# Mutational analysis of a minibinder against a DjlA N-terminal domain-containing protein

The target was the co-chaperone DjlA N-terminal domain-containing protein from Flavobacteriia.

Target sequence: MKNNDWTREEFLAYVLLYAAHCDYFEDSAELNFILSKVDDKTFHRIHTEVVVDAEDQKLDKIQQYVSENNLSQSEKEAIIRDIKNVFFADGTVDIFEKNLFAVLKKIIG

Starting binder sequence: QRRRRRRRTLERIARLAKKLLALLAYLIKKQAKKSGQSASIDVIEEEEDGKRYFYYIIYISNFDSISSSLADLLALFKESFYLVQRELRRLQ

Computed backbone of the complex, before any changes:
């Protein structure tokens, strides 16, 4: 596959929607947080992409972007902080969400 | 009403579990590739009598010589899989 052509904002939207999509009922707190980070047009276009991509394809696309786009340490930390906010947006902490967050930190970091 | 909430909770947990196990399987595959090995973990979801369960099939080339990093990821996968099965049993 060719390199994906995501902007930084598109990549952020993809990762955050990947994290949020695991929660079948998107609640308003998660949606509000993501829309505070990315604009409406990016959100809707990338949401469609996340929904249609196969699970293995999603992980490959995220890893490919990280490998090709030389994110600084501060950029990685900001993305990881945003992922944390999505998982814990409703104030509840689930053991699966903690473990999934830890694994995503390994992929990004 | 309570049964609807439990079904939503079960579907949410199953979805989170699938993502967690897929991410771990992905990391194991990538870590093995860095070591010149091949690895695959297939996580399979089945339903029987309205109850959901998972199982996995694992393959790693040259298993006797795996790195400590790969071994740690395998242990984390197996621990996470156990947590998934335990939570599913509790909810079903």
């Amino acid at each position: 596959m060719k390199n994906n052509d995501w902007t930084r904002e598109e990549f952020l939207a993809y990762v955050l929607l990947y994290a949020a999509h695991c929660d079948y009922f998107e609640d308003s707190a998660e949606l509000n947080f993501i829309l505070s980070k990315v604009d409406d047009k990016t959100f809707h276009r990338i949401h469609t992409e996340v929904v249609v991509d196969a699970e293995d394809q999603k992980l490959d696309k995220i890893q490919q972007y990280v490998s090709e786009n030389n994110l600084s340490q501060s950029e990685k930390e900001a993305i990881i902080r945003d992922i944390k906010n999505v998982f814990f947006a409703d104030g509840t902490v689930d053991i699966f969400e903690k473990n999934l967050f830890a694994v995503l930190k390994k992929i990004i970091g | 009403q309570r049964r609807r909430r439990r079904r939503r909770t079960l579907e949410r947990i199953a979805r989170l579990a699938k993502k967690l196990l897929a991410l771990l399987a992905y990391l194991i595959k990538k870590q093995a590739k860095k070591s010149g090995q091949s690895a695959s973990i297939d996580v399979i979801e089945e339903e029987e009598d309205g109850k959901r369960y998972f199982y996995y099939i694992i393959y790693i080339s040259n298993f006797d010589s795996i790195s400590s990093s790969l071994a740690d990821l395998l242990a984390l996968f197996k621990e996470s899989f156990y947590l998934v099965q335990r939570e599913l049993r509790r909810l079903q």

All structures and effects on binding were computational predictions, not measurements.

## Y26W

Binder mutation Y26W was predicted to be beneficial and became the incumbent. The starting design could not be placed reliably on the target. In the mutant, W26 on helix 1 lay against target D56, L59, Q63 and I107 and hydrogen-bonded to D60. The indole, with its broad face and NH donor, probably suited this partly nonpolar, partly acidic patch.

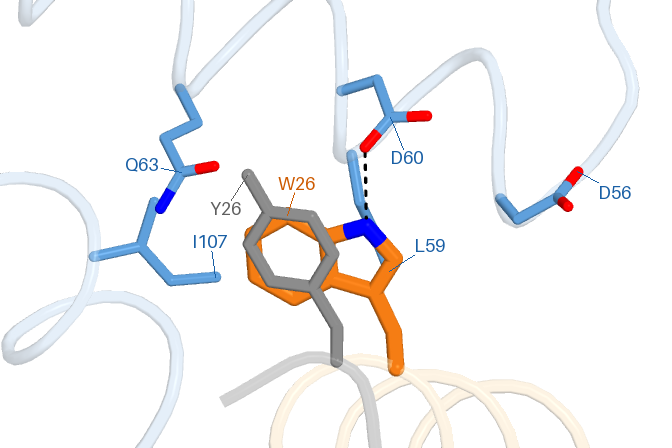
Y26W (old side chain gray, new orange) with target D56, L59, D60, Q63 and I107 (blue). These views use one predicted model apiece and draw its polar contacts as dashes; only those that persist from model to model count as bonds in the text.

## A22P and V84I

Adding A22P and V84I was predicted to be deleterious, and neither was kept. Binder A22 had grazed target L59, and V84 on helix 2 had contacted target F96, but the mutant had no reliable placement. Proline may have disrupted helix 1, although its effect was not isolated.

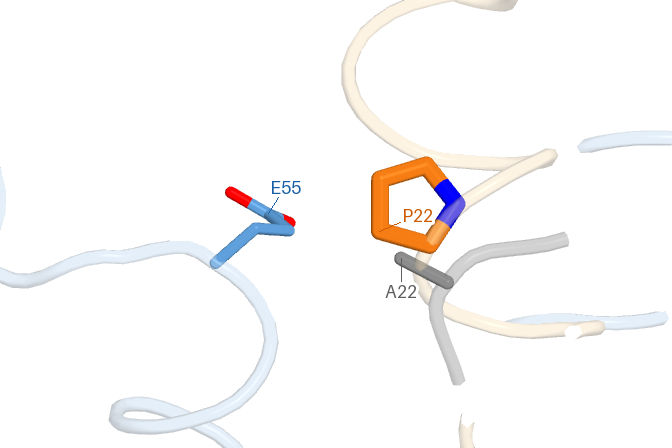
A22P with target E55.

## R15H and V84T

R15H with V84T, predicted to be beneficial, replaced the incumbent. Binder R15 had only brushed target H21 and D23, whereas H15 hydrogen-bonded to the backbone of target H21 and C22 and rested against Y24. Binder T84 touched target F96 less than valine had, while binder L16 and A17 gained contact with that ring and binder R12 reached target F25. The histidine's hydrogen bonds offered a plausible, unproven explanation.

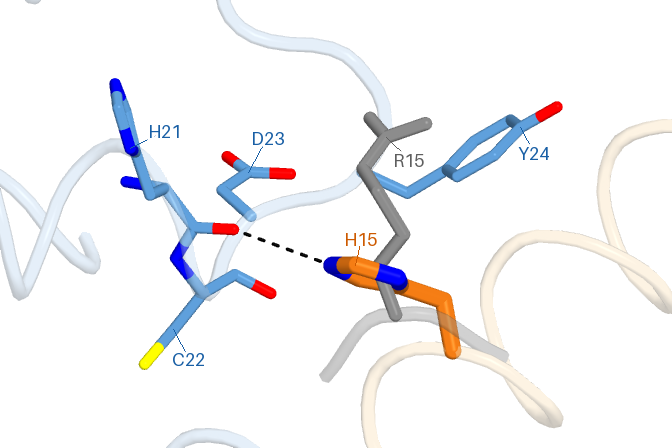
R15H with target H21, C22, D23 and Y24.

## R12M and L20I

The prediction for R12M with L20I was strongly deleterious, so the incumbent stood. Binder R12 had formed salt bridges with target D23, D94 and E97 and contacted Y24 and F25, while binder L20 had met target N99 and L100. No dependable binding mode remained. Either the lost charge or the β-branched isoleucine could have been responsible.

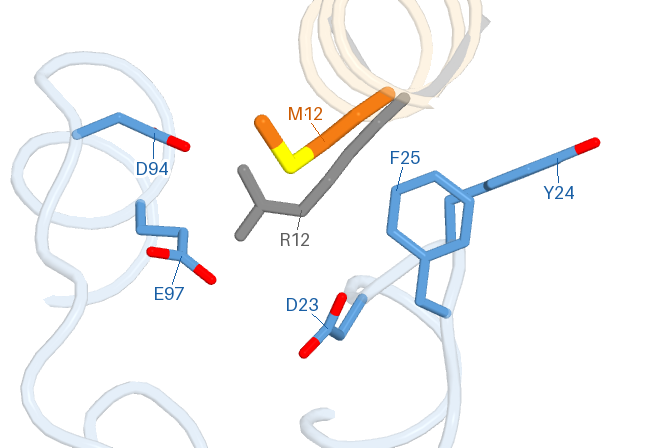
R12M, superimposed on the incumbent's pose, with target D23, Y24, F25, D94 and E97.

## R8L and L20R

R8L and L20R were rejected as strongly deleterious in the prediction. Binder position 8 lost target F25, and position 20 exchanged target N99 and L100 for F96. The binder shifted, breaking its R12 salt bridges to target D94 and E97. A charged side chain probably fitted poorly where L20 had packed.

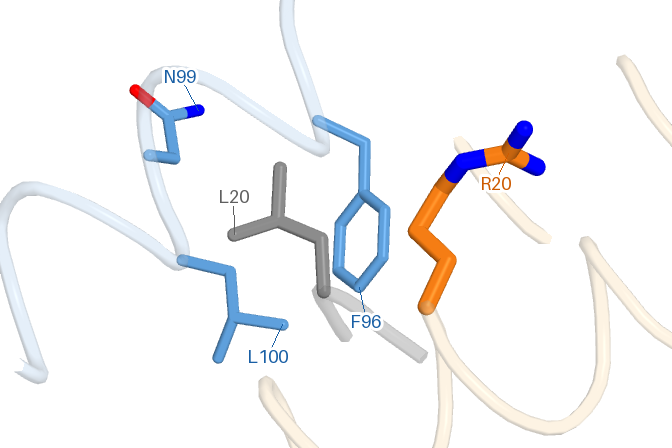
L20R with target F96, N99 and L100.

## R7E and L23M

Together, R7E and L23M were predicted to be beneficial, and both were carried forward. Binder L23 had contacted target L59 and V103; M23 also reached Y18, L100 and L104. Binder position 7 had no persistent contact before or after. The flexible methionine likely filled this hydrophobic patch better, although R7E may have contributed indirectly.

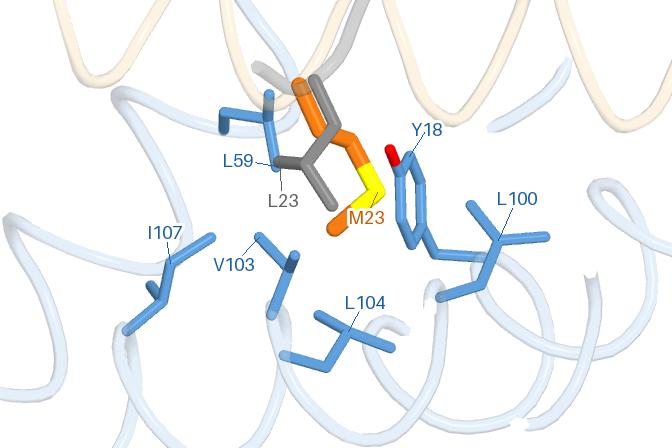
L23M with target Y18, L59, L100, V103, L104 and I107.

## K19M and K30Y

A strongly deleterious effect was predicted for K19M with K30Y, which were discarded. Binder K19 and K30 had formed salt bridges with target E55 and D60, respectively. In a shifted pose, M19 lay against target Y18, C22, E55 and F96, and Y30 against target K106. Losing both bridges apparently outweighed any relief of repulsion between K19 and target K58.

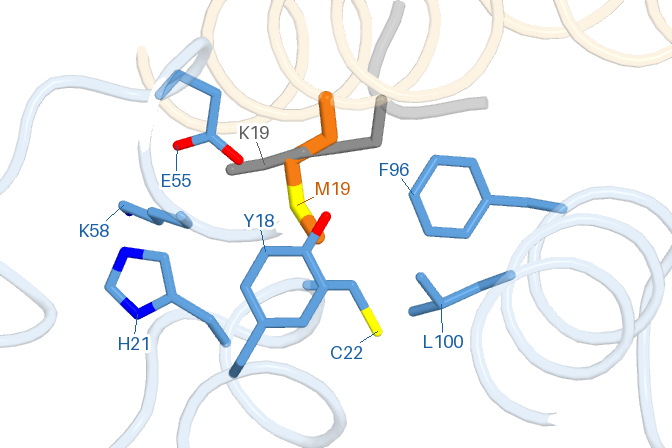
K19M with target Y18, H21, C22, E55, K58, F96 and L100.

## L83M

L83M alone was predicted to be neutral and was not adopted. Both side chains at this helix 2 position contacted target I95 and F96, suggesting that either aliphatic residue sufficed.

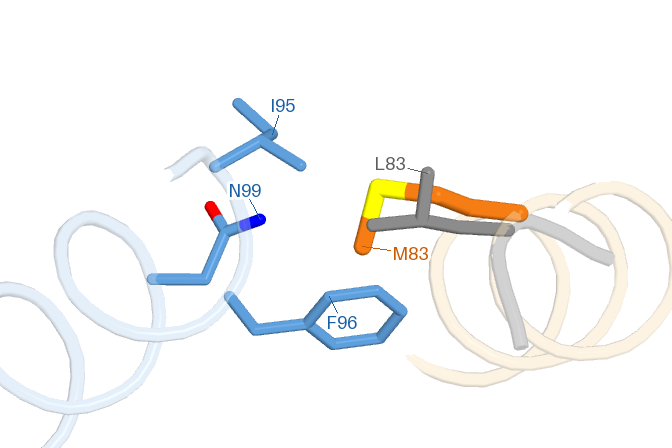
L83M with target I95, F96 and N99.

## H15Y, W26H and L83Y

The design combining H15Y, W26H and L83Y was predicted to be deleterious, leaving the incumbent unchanged. Binder Y15 hydrogen-bonded to target D23 instead of the H21 and C22 backbone. Binder H26 retained target L59 and the D60 hydrogen bond but lost D56, Q63 and I107, while Y83 kept leucine's partners. The smaller ring at 26 and the lost backbone bonds were both plausible causes.

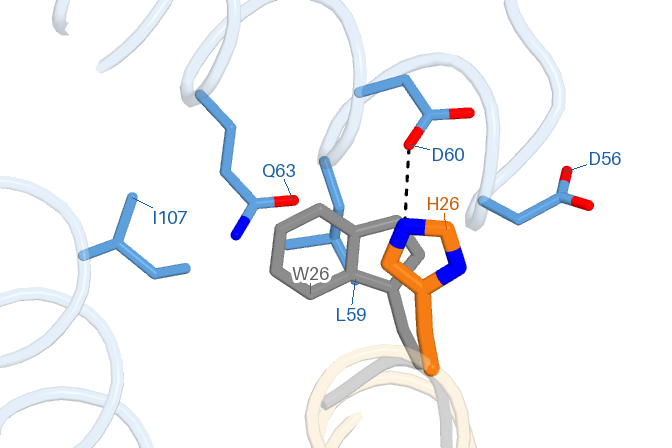
W26H with target D56, L59, D60, Q63 and I107.

## L16T and M23I

For L16T with M23I, the predicted effect was strongly deleterious, and both were dropped. Binder T16 kept target F96 but lost E97, and binder I23 reached only target L59 and V103. The salt bridge from binder R12 to target D23 also disappeared. Both replacements were shorter and β-branched, which may have compromised reach and helix stability.

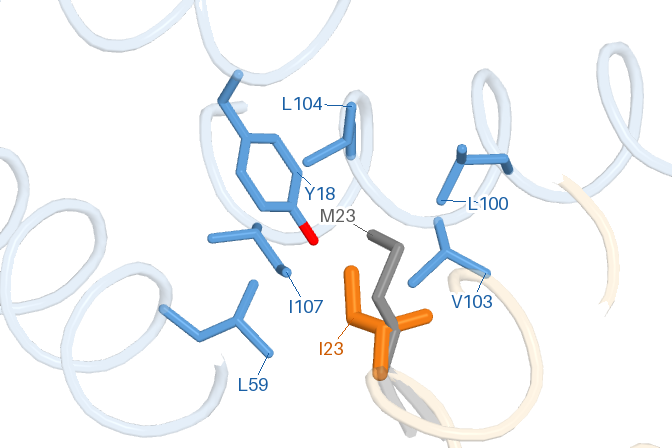
M23I with target Y18, L59, L100, V103, L104 and I107.

## L16Q, A17G and Q85N

L16Q, A17G and Q85N were jointly predicted to be beneficial, giving a new incumbent. Binder L16 had contacted target F96 and E97; Q16 lay against F96 and L100 and hydrogen-bonded to target D23. Binder G17 only skimmed F96, and position 85 stayed outside the interface. Binder L24 and L27 gained target V103 and I107, respectively, although H15 lost its bond to target C22. Glutamine may have suited this boundary between polar and nonpolar surface, but it was not tested alone.

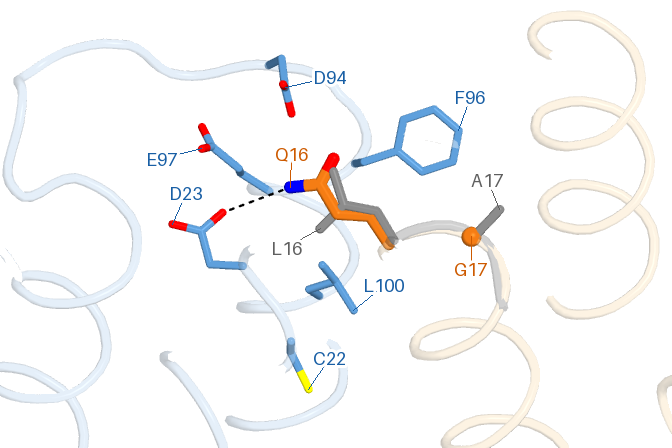
L16Q and A17G with target C22, D23, D94, F96, E97 and L100.

## A22Q and F63P

A22Q with F63P gave a neutral prediction, and the incumbent remained. Binder Q22 made marginal contact with target E55, while loop position 63 stayed unengaged. New contacts between binder K19 and target H21 may have offset the separation of binder L27 from target I107.

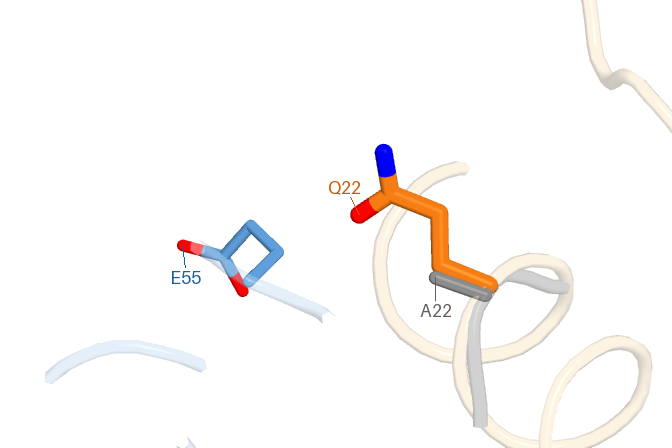
A22Q with target E55.

## Q16M, W26V and T84A

The combination of Q16M, W26V and T84A was predicted to be strongly deleterious and was set aside. Binder M16 still touched target D23 but lacked the hydrogen bond. Binder V26 kept only target L59, losing Q63, I107 and the bond to D60, whereas A84 still met target F96. The binder moved, plausibly because two anchoring positions were weakened at once.

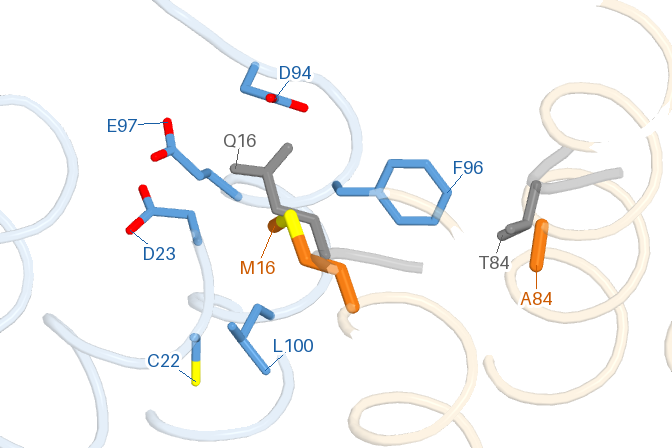
Q16M and T84A with target C22, D23, D94, F96, E97 and L100.

## Q31E and S40I

Q31E plus S40I was predicted to be strongly deleterious and was not retained. Neither binder position, in helix 1 and strand 1 respectively, engaged the target consistently before or after. Hydrogen bonds from binder H15 to the target H21 backbone and from Q16 to target D23 were lost, but local contacts did not explain why.

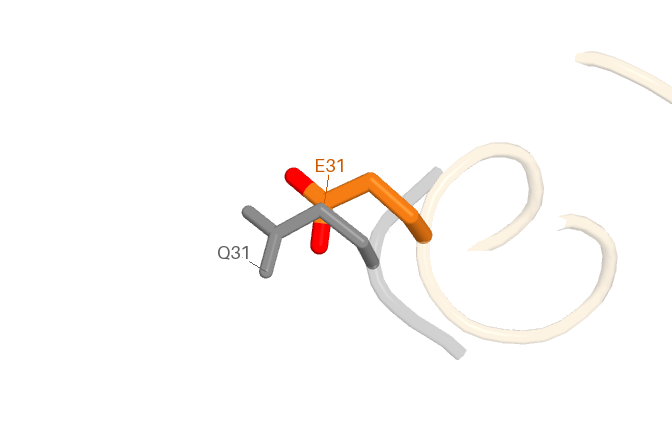
Q31E, with no target residue near enough to show.

## Q1S and N62D

With Q1S and N62D, the prediction was strongly deleterious, and the incumbent was kept. Neither binder loop residue had made a lasting target contact, yet the mutant could not be positioned with confidence. The contacts offered no explanation.

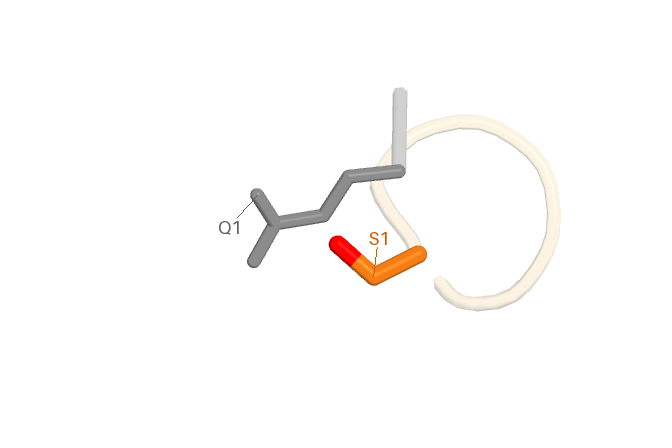
Q1S, superimposed on the incumbent's pose, with no target residue near enough to show.

## I13M and L83M

Pairing I13M with L83M was predicted to be deleterious, so neither was adopted. Both binder positions still contacted target F96, and position 83 kept I95, but binder K19, L24 and L27 lost packing against target E55, V103 and I107, respectively. Because L83M had been neutral in an earlier background, I13M was the likelier cause.

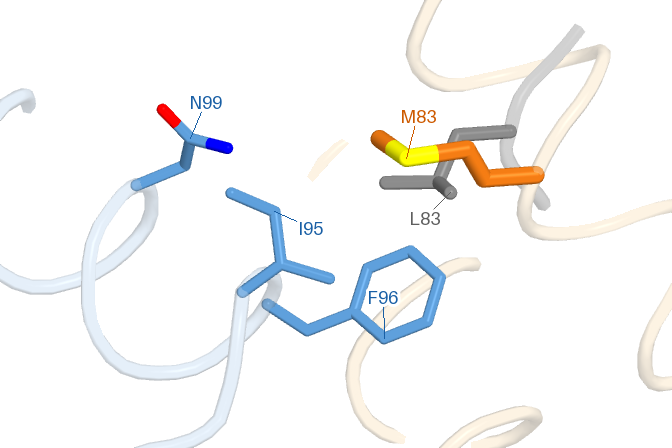
L83M with target I95, F96 and N99.

## Final design

The best design carried R7E, R15H, L16Q, A17G, L23M, Y26W, V84T and Q85N. Together these were predicted to be strongly beneficial relative to the start, and the interface was modelled with confidence.

Final binder sequence: QRRRRRERTLERIAHQGKKLLAMLAWLIKKQAKKSGQSASIDVIEEEEDGKRYFYYIIYISNFDSISSSLADLLALFKESFYLTNRELRRLQ

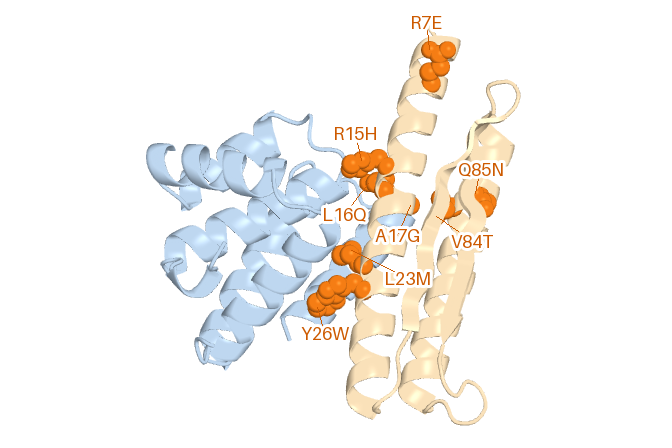
The final complex, with the target pale blue, the binder pale orange and side chains differing from the start as orange spheres.

## Features favored by the predictions

The predictions favored a binder helix presenting a hydrophobic stripe flanked by polar groups. Binder L20, M23, L24 and L27 covered the target surface around L59, L100, V103 and I107, with a long, unbranched residue at 23. A large aromatic donor at 26, bonded to target D60, was the only benefit isolated by a single mutation. Binder I13, Q16, L83, T84 and E87 surrounded target F96, with leucine or methionine tolerated at 83.

Along the edges, the favored design placed positive charges at binder 12, 19 and 30, opposite target D94, E55 and D60. Hydrogen-bonding side chains at 15 and 16 engaged the target H21 backbone and D23.

The predictions disfavored designs that removed those charges, shrank W26, introduced charge at 20 or proline at 22, or put β-branched residues at 16, 20 or 23. These cautions came from combined mutations, so each remained an inference.